Questions on a nanobody against an EfeO-type cupredoxin-like protein

The target is the EfeO-type cupredoxin-like domain-containing protein from Intrasporangium, numbered straight along the chain: MRVNRALPYAIGLLALFGAASCGSPDALSPEAIASAPVASRMEISVSGTTITPPPTQVELGVGQALELTVTVDHDDELHAHGFNGAEADLKAGKPTTVRLVGTESGVFEVETHDPALTILTVAVR
The binder is a nanobody, numbered the same way, and its starting sequence is: QVQLVETGGGLVQAGGSLRLSCAASGRSISEKIMAWFRQAPGTEREFVALITWGGRTNYADSVKGRFVISRDNDKNMAYLQMNSLKSEDTAIYYCGALGPIPVDDDGNPPLIIYWGQGTQVTVSS

The two are predicted to dock like this:
Amino acid sequence: MRVNRALPYAIGLLALFGAASCGSPDALSPEAIASAPVASRMEISVSGTTITPPPTQVELGVGQALELTVTVDHDDELHAHGFNGAEADLKAGKPTTVRLVGTESGVFEVETHDPALTILTVAVR
Amino acid sequence: QVQLVETGGGLVQAGGSLRLSCAASGRSISEKIMAWFRQAPGTEREFVALITWGGRTNYADSVKGRFVISRDNDKNMAYLQMNSLKSEDTAIYYCGALGPIPVDDDGNPPLIIYWGQGTQVTVSS
């Protein structure tokens, strides 16, 4: 089996807890990505082609995380451009939460695949 | 899912050079943060280098100036050029890709790094 858990949560927790330092000194390290503070939480439901709430643009800082919870009415896939090619299988009726960390500035779309719907736009600055 | 296979490890004299390759399949790495980690016997896996999909890099202090991470998205490959090798660089080297997964039951997202099987690098004096 080739898929392993990469980094335990404890590494990210230790970095935040023990440093007492301001800011995230290395937003590009695996530890910084794992421990990025959650700046926003959103819940999105997709029923047929209806997206609730209607798609909007969310602001996110480099080094910050968005926790996005998606519920769909049929099995699908989620794809978050600009977030390390983040993908998740979506199972009908099961809320799925992904953590999207801003690592590069830009404006990126979060999409489903079947049908292809843009459910959120994230501006990373 | 992405599958990763590391090659290029071997025995090398101290002061020598070695180039590791990471072949990805199943999915394009063009949107992924790619990373190298290493693990010596009796130690935890430690970060070596990463490269973002936009080409920004970061290195562990212990390898900075000696190792160079790169990628070739057209070939779905990542690389680690290791120069001025030291005995303390002896380890199994793993290629990884950062990617989000659904958040587990305790609300803490695991950071999933998909790993290859590793390639042994042994530096002799």
Every structure and every binding outcome here is computed, not measured, and any of them may be wrong.

The first candidate is I101L + Y114H, both in CDR3 of the nanobody. In the starting design, I101 only grazes the target's V98, and Y114 has no lasting contact with the target. What do a leucine and a histidine do here?

Prediction: no real change; the candidate comes out level with the start, which remains the best design so far. The binder shifts, L101 pairs backbone to backbone with the target's R99, and V103 now rests against R99 too. H114 still finds no partner. Isoleucine and leucine are alike in size and greasiness, which may be why so little changes.

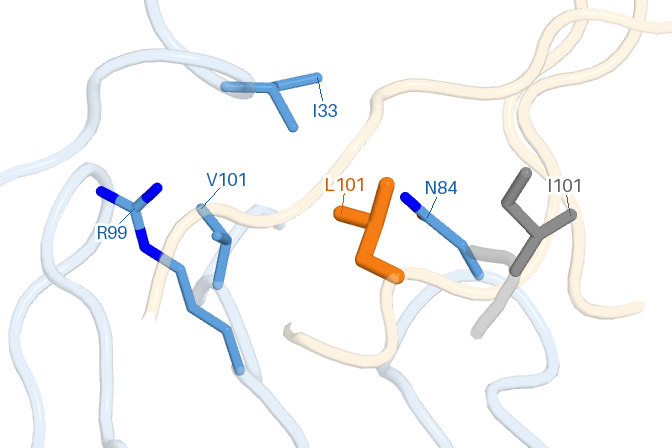
Close-up of I101L, with the old side chain in gray, the new one in orange and target residues I33, N84, R99 and V101 in blue. Each close-up shows one of several predicted models, with close polar atoms joined by dashes; the text follows the consensus of the predictions, so the two can differ.

Next comes W53F + P102Q. W53, in CDR2, lies against the target's G82, E104 and F108. P102, in CDR3, touches nothing on the target for long. Does a smaller aromatic ring at 53, with a polar side chain at 102, help or hurt?

Prediction: the candidate is more likely to bind, by the model, and both edits are carried forward. F53 keeps all three of the tryptophan's contacts, while Q102 lightly meets the target's T97 and V98. L50 loses its contact with P30. A phenylalanine ring seems to be enough for this patch, but the edits came together, so the gain cannot be assigned to either.

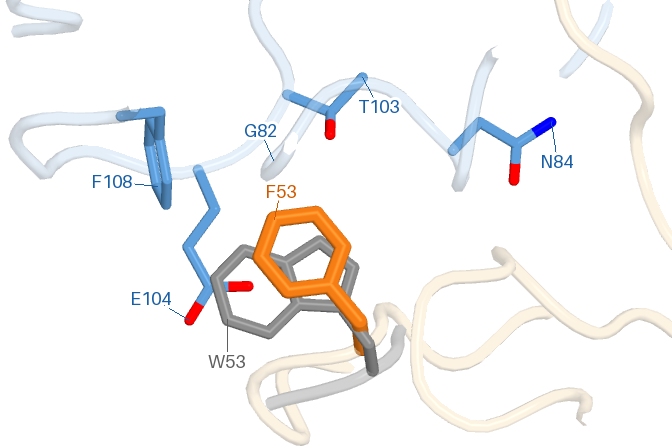
Close-up of W53F, with target residues G82, N84, T103, E104 and F108.

Position 53 is edited again, on its own: F53N. In the best design so far, F53 covers the target's G82, E104 and F108. Can a small polar side chain do that job?

Prediction: computed binding goes down, and F53 stays. N53 keeps only a light touch on E104. Elsewhere, E31 loses its hydrogen bond to H81, and the backbone of the binder's I33 loses one to N84. Asparagine has no greasy ring to set against F108, which probably accounts for part of the loss.

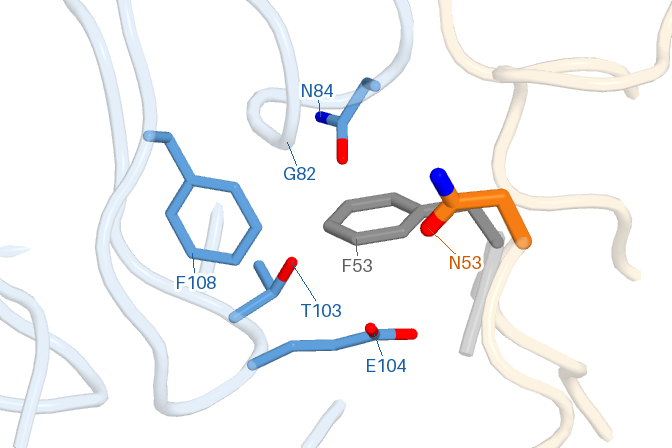
Close-up of F53N, with target residues G82, N84, T103, E104 and F108.

The next candidate is R56Q, also in CDR2. R56 lies along the target's E104. What happens when its positive charge is removed but a polar side chain is kept?

Prediction: the candidate falls behind the best design so far, and R56 is kept. Q56 makes only slight contact with T103 and E104, even though L50 regains P30 as the binder shifts. The likely reason is charge: arginine can attract the acidic E104, and neutral glutamine cannot do so in the same way.

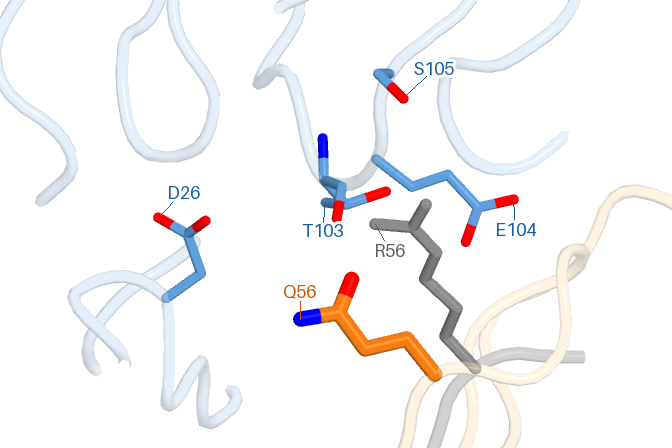
Close-up of R56Q, with target residues D26, T103, E104 and S105.

Now L50F, a single edit in CDR2. L50 rests on the target's L28. Would a larger, aromatic side chain make better use of this greasy spot?

Prediction: predicted affinity falls, so L50 is retained. This happens although F50 reaches more of the target, touching L28, S29 and P30. In the shifted pose, I101 gives up its contact with R99. The wider ring may fit only by disturbing its surroundings, though the contacts alone do not settle the matter.

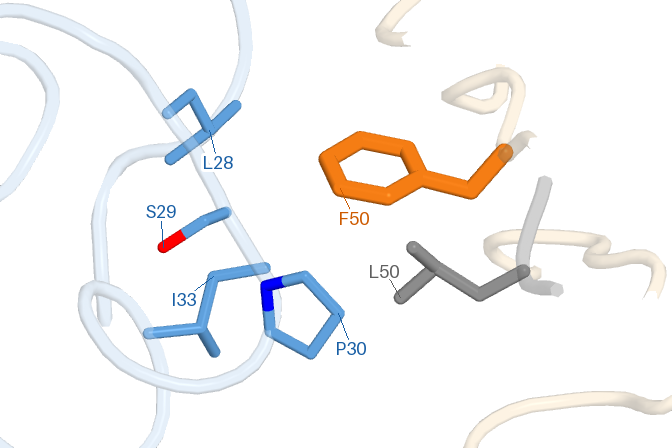
Close-up of L50F, with target residues L28, S29, P30 and I33.

Two CDR2 edits come together in T52P + G54Y. T52 hydrogen-bonds to the target's E104, and G54 just brushes the same residue. What follows from placing a rigid proline and a bulky tyrosine here?

Prediction: the candidate is much less likely to bind, by the model, and neither edit is kept. The modelled complex is too uncertain for its new contacts to be read. Proline's side chain cannot form the hydrogen bond that threonine's can, which may contribute, but the pair does not show which edit does the harm.

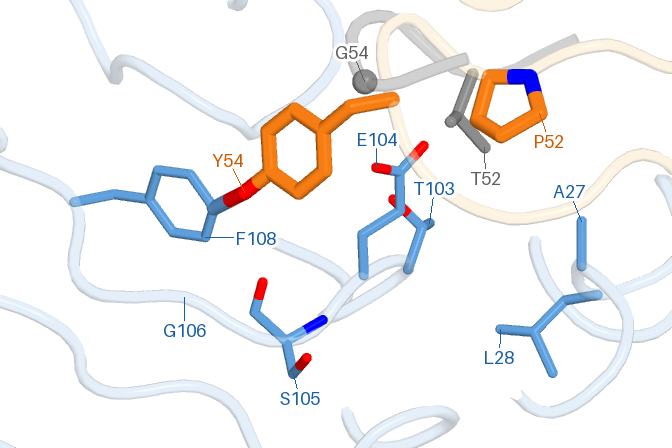
Close-up of T52P and G54Y, with target residues A27, L28, T103, E104, S105, G106 and F108.

G55N tests the neighboring CDR2 glycine, which comes only lightly near the target's E104. Does adding a polar side chain matter?

Prediction: it makes next to no difference, and the best design so far keeps G55. N55 has no lasting contact of its own. With the shift in pose, L50 gains P30 and R56 forms a salt bridge with E104, yet these apparent improvements bring no clear predicted benefit. The contacts do not explain why.

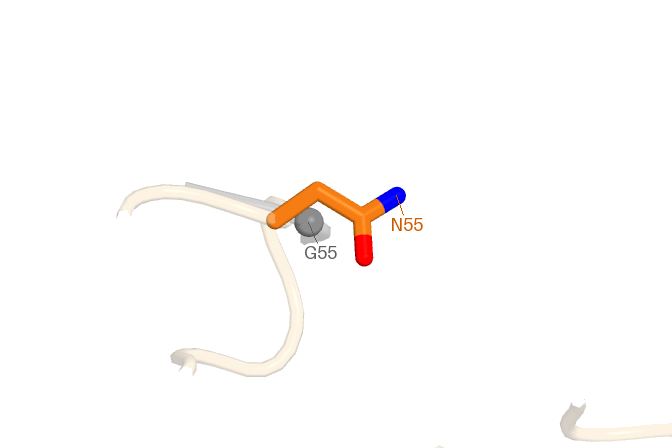
Close-up of G55N, where no target residue is close enough to be drawn.

P100I moves to CDR3. P100 sits against the target's A86. How does a branched, greasy side chain compare with the proline?

Prediction: the candidate comes out far ahead, and I100 joins the best design so far. It holds A86 and adds V98. Nearby, Q102 settles against T96 and V98, and L50 regains P30, while the backbone of the binder's I33 loses its hydrogen bond to N84. Isoleucine probably suits this patch because it offers more greasy surface to A86 and V98. As a lone edit, it can be credited with the predicted gain.

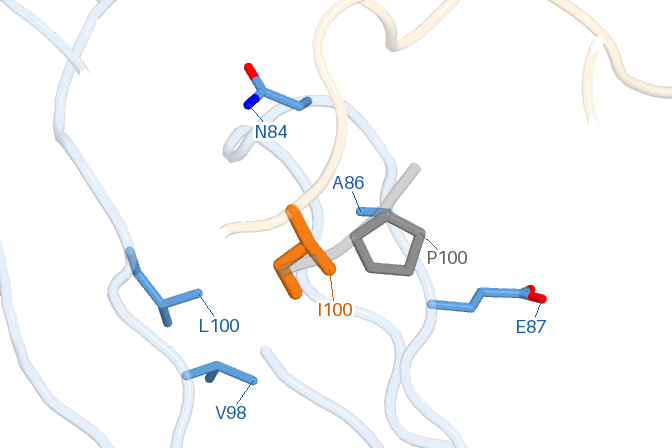
Close-up of P100I, with target residues N84, A86, E87, V98 and L100.

Next is I101T + I113L, both in CDR3. I101 now rests on the target's I33 and R99 and pairs with R99 through its backbone. I113 pairs backbone to backbone with the target's G12. Are these positions tolerant of change?

Prediction: computed binding drops sharply, and both isoleucines stay. T101 has only faint contact with E87, V98 and R99, and L113 has none that lasts. The backbone of G99 loses its hydrogen bond to N84, and I100 and Q102 both come away from V98. Threonine is smaller and more polar than isoleucine, a plausible weakness beside I33, but the two edits cannot be separated.

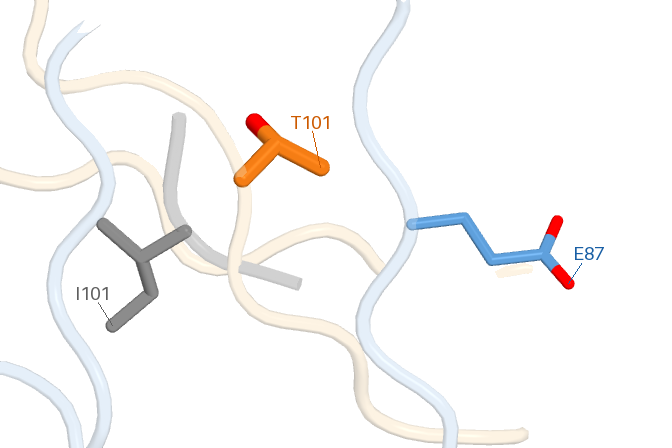
Close-up of I101T, with the old binder laid onto the new pose and target residue E87.

L50Y returns to CDR2, where L50 now touches the target's L28, S29 and P30. Tyrosine brings both a ring and a hydroxyl. Is that an advantage here?

Prediction: the candidate comes out far behind, and L50 remains. Y50 keeps all three contacts and even adds a hydrogen bond to the backbone of L28. However, R56 loses its hydrogen bond to the backbone of T103, and N58 loses L28. As with phenylalanine, the larger side chain may cost more around it than it gains.

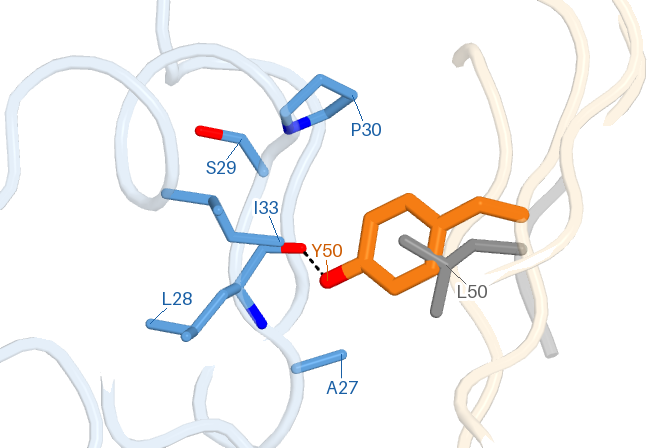
Close-up of L50Y, with target residues A27, L28, S29, P30 and I33.

Y114K is a single edit in CDR3. In the best design so far, Y114 lies against the target's I11. What does a long, positively charged side chain do instead?

Prediction: binding is expected to weaken, and Y114 is kept. K114 makes no lasting contact with the target. A charged lysine is probably a poor substitute for an aromatic ring beside greasy I11.

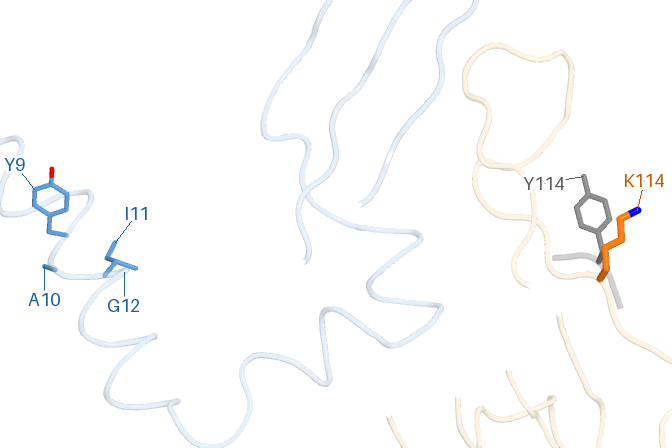
Close-up of Y114K, with target residues Y9, A10, I11 and G12.

In L111Y, another CDR3 edit, the leucine being replaced sits on the target's P30 and A34. Can tyrosine take over?

Prediction: predicted affinity falls steeply, leaving L111 in place. Y111 holds A34 but loses P30. V103 gains V98 and R99, but E31 loses its hydrogen bond to H81, T52 no longer rests against E104, and the backbone of G99 loses N84. The bulkier, more polar tyrosine seems a poor match for a spot that leucine fills.

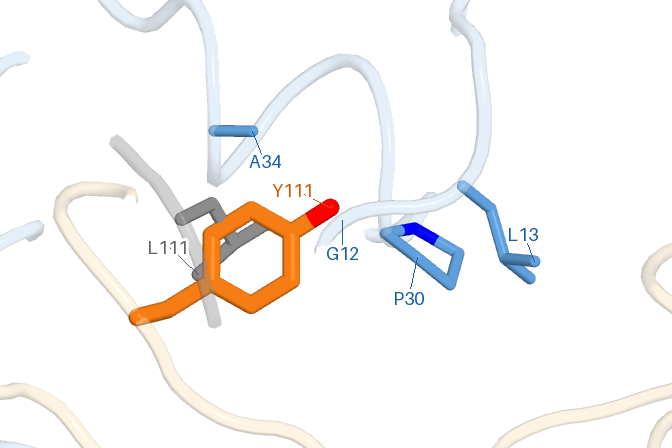
Close-up of L111Y, with target residues G12, L13, P30 and A34.

F53Y + I113L pairs a CDR2 edit with a CDR3 edit. F53 covers the target's G82, E104 and F108, and I113 pairs with G12 through its backbone. Does a hydroxyl on the ring at 53 help, alongside leucine at 113?

Prediction: the candidate is far less likely to bind, by the model, so neither edit goes forward. Y53 hydrogen-bonds to the backbone of G82 and still meets G82 and E104, but it loses F108. L113 has no lasting contact. R56 comes away from E104 and Q102 from V98, despite new contacts from G54's backbone to E104 and from V103 to R99. Tyrosine's added polarity may suit F108 less well, but the blame cannot be divided between the edits.

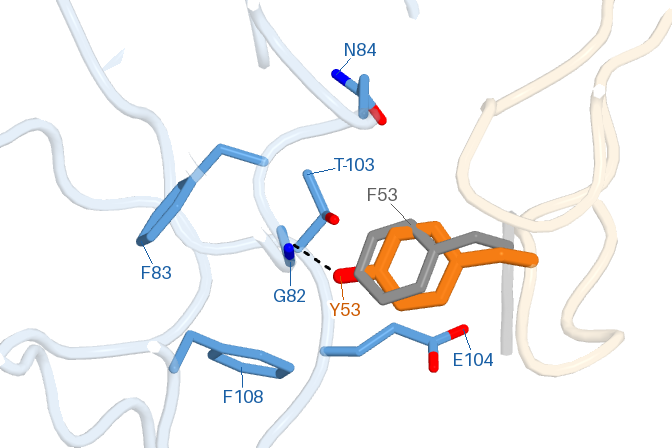
Close-up of F53Y, with target residues G82, F83, N84, T103, E104 and F108.

R27S lies in CDR1, where R27 forms a salt bridge with the target's E87. How much is lost if the charge goes?

Prediction: very little; the candidate ranks about even, and the best design so far keeps R27. S27 has no lasting contact with the target, and L50 also loses P30. The salt bridge appears to add little to the computed binding, perhaps because water already satisfies these charges well.

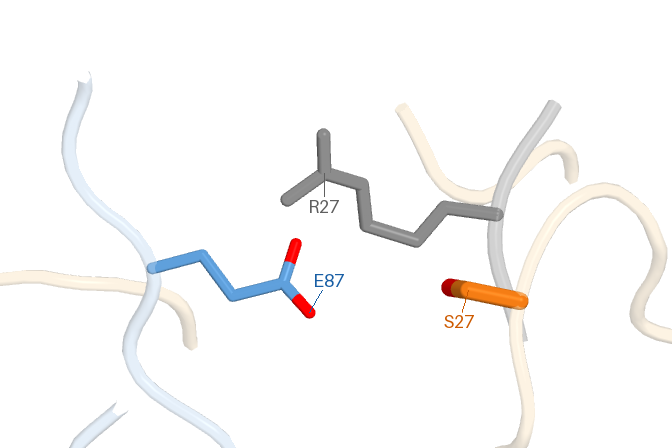
Close-up of R27S, with target residue E87.

P110V is a CDR3 edit. P110 comes only marginally close to the target's L14. What might valine find there?

Prediction: the candidate comes out ahead, and V110 is carried forward. V110 now rests on P8, as does I112, and V103 gains R99. In exchange, Q102 loses T96 and V98. A greasy valine against P8 is a sensible match, and the edit stands alone, so the predicted gain belongs to it.

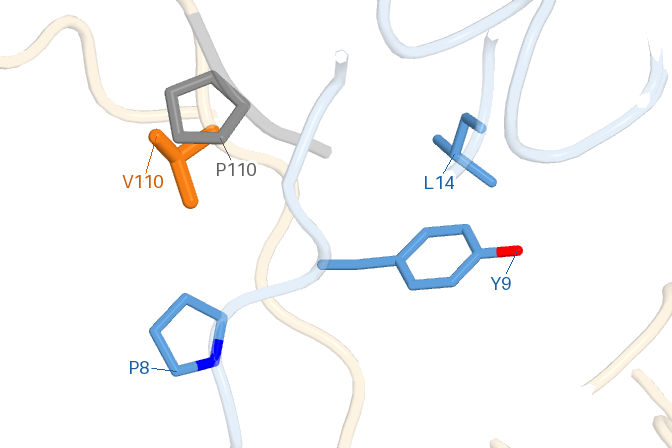
Close-up of P110V, with target residues P8, Y9 and L14.

K32R + I33Y changes two neighbors in CDR1. K32 hydrogen-bonds to the backbone of the target's N84, and the binder's I33 lies against N84 and T103. Do larger side chains improve this corner?

Prediction: computed binding goes down, and both original residues stay. R32 forms a salt bridge with E87 instead. Y33 touches the target's I33, N84 and T103 and hydrogen-bonds to T103. T52 and I100 also gain contacts, while L50 loses S29. On contacts alone this looks like an improvement, so they do not explain the result.

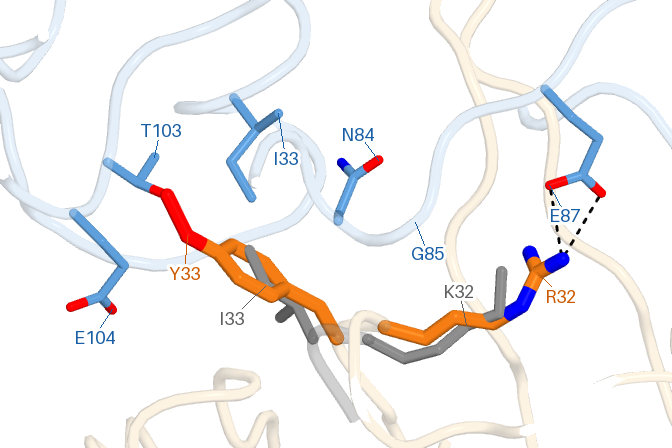
Close-up of K32R and I33Y, with target residues I33, N84, G85, E87, T103 and E104.

The overall best is therefore the start with W53F, P102Q, P100I and P110V, predicted to bind far better than the starting design. Its sequence is: QVQLVETGGGLVQAGGSLRLSCAASGRSISEKIMAWFRQAPGTEREFVALITFGGRTNYADSVKGRFVISRDNDKNMAYLQMNSLKSEDTAIYYCGALGIIQVDDDGNPVLIIYWGQGTQVTVSS

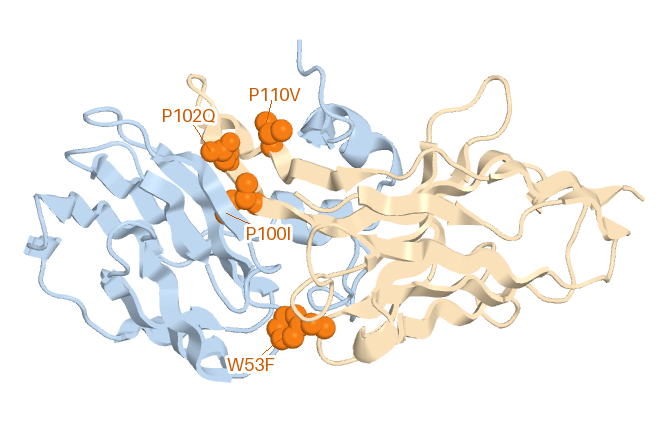
The whole final complex, with the target in pale blue, the binder in pale orange and the side chains that differ from the start as orange spheres.

What does this target want from a binder? The predictions favor a greasy CDR3. Position 100 does best with isoleucine against A86 and V98, and position 110 with valine against P8. Position 111 should stay leucine, facing Y9, P30 and A34, and position 114 should stay aromatic rather than become lysine. Isoleucine at 101 looks worth keeping, though its replacement by threonine was tried only alongside I113L. That leucine at 113 appears in two poor pairs and never alone, so its own effect is unknown.

In CDR2, the predictions favor leucine at 50, against L28, S29 and P30; both larger aromatic residues do worse there. Position 53 needs a greasy ring near G82, E104 and F108: asparagine fails in the model, and tyrosine does poorly in a pair. Arginine at 56 suits acidic E104 better than glutamine does. Changing T52 and G54 together to proline and tyrosine is best avoided. By contrast, G55 tolerates asparagine, and the salt bridge from R27 to E87 seems dispensable. The broader lesson is that an extra contact is not always a gain: at position 50, and in the CDR1 pair, larger side chains touch more of the target and still fare worse in the prediction.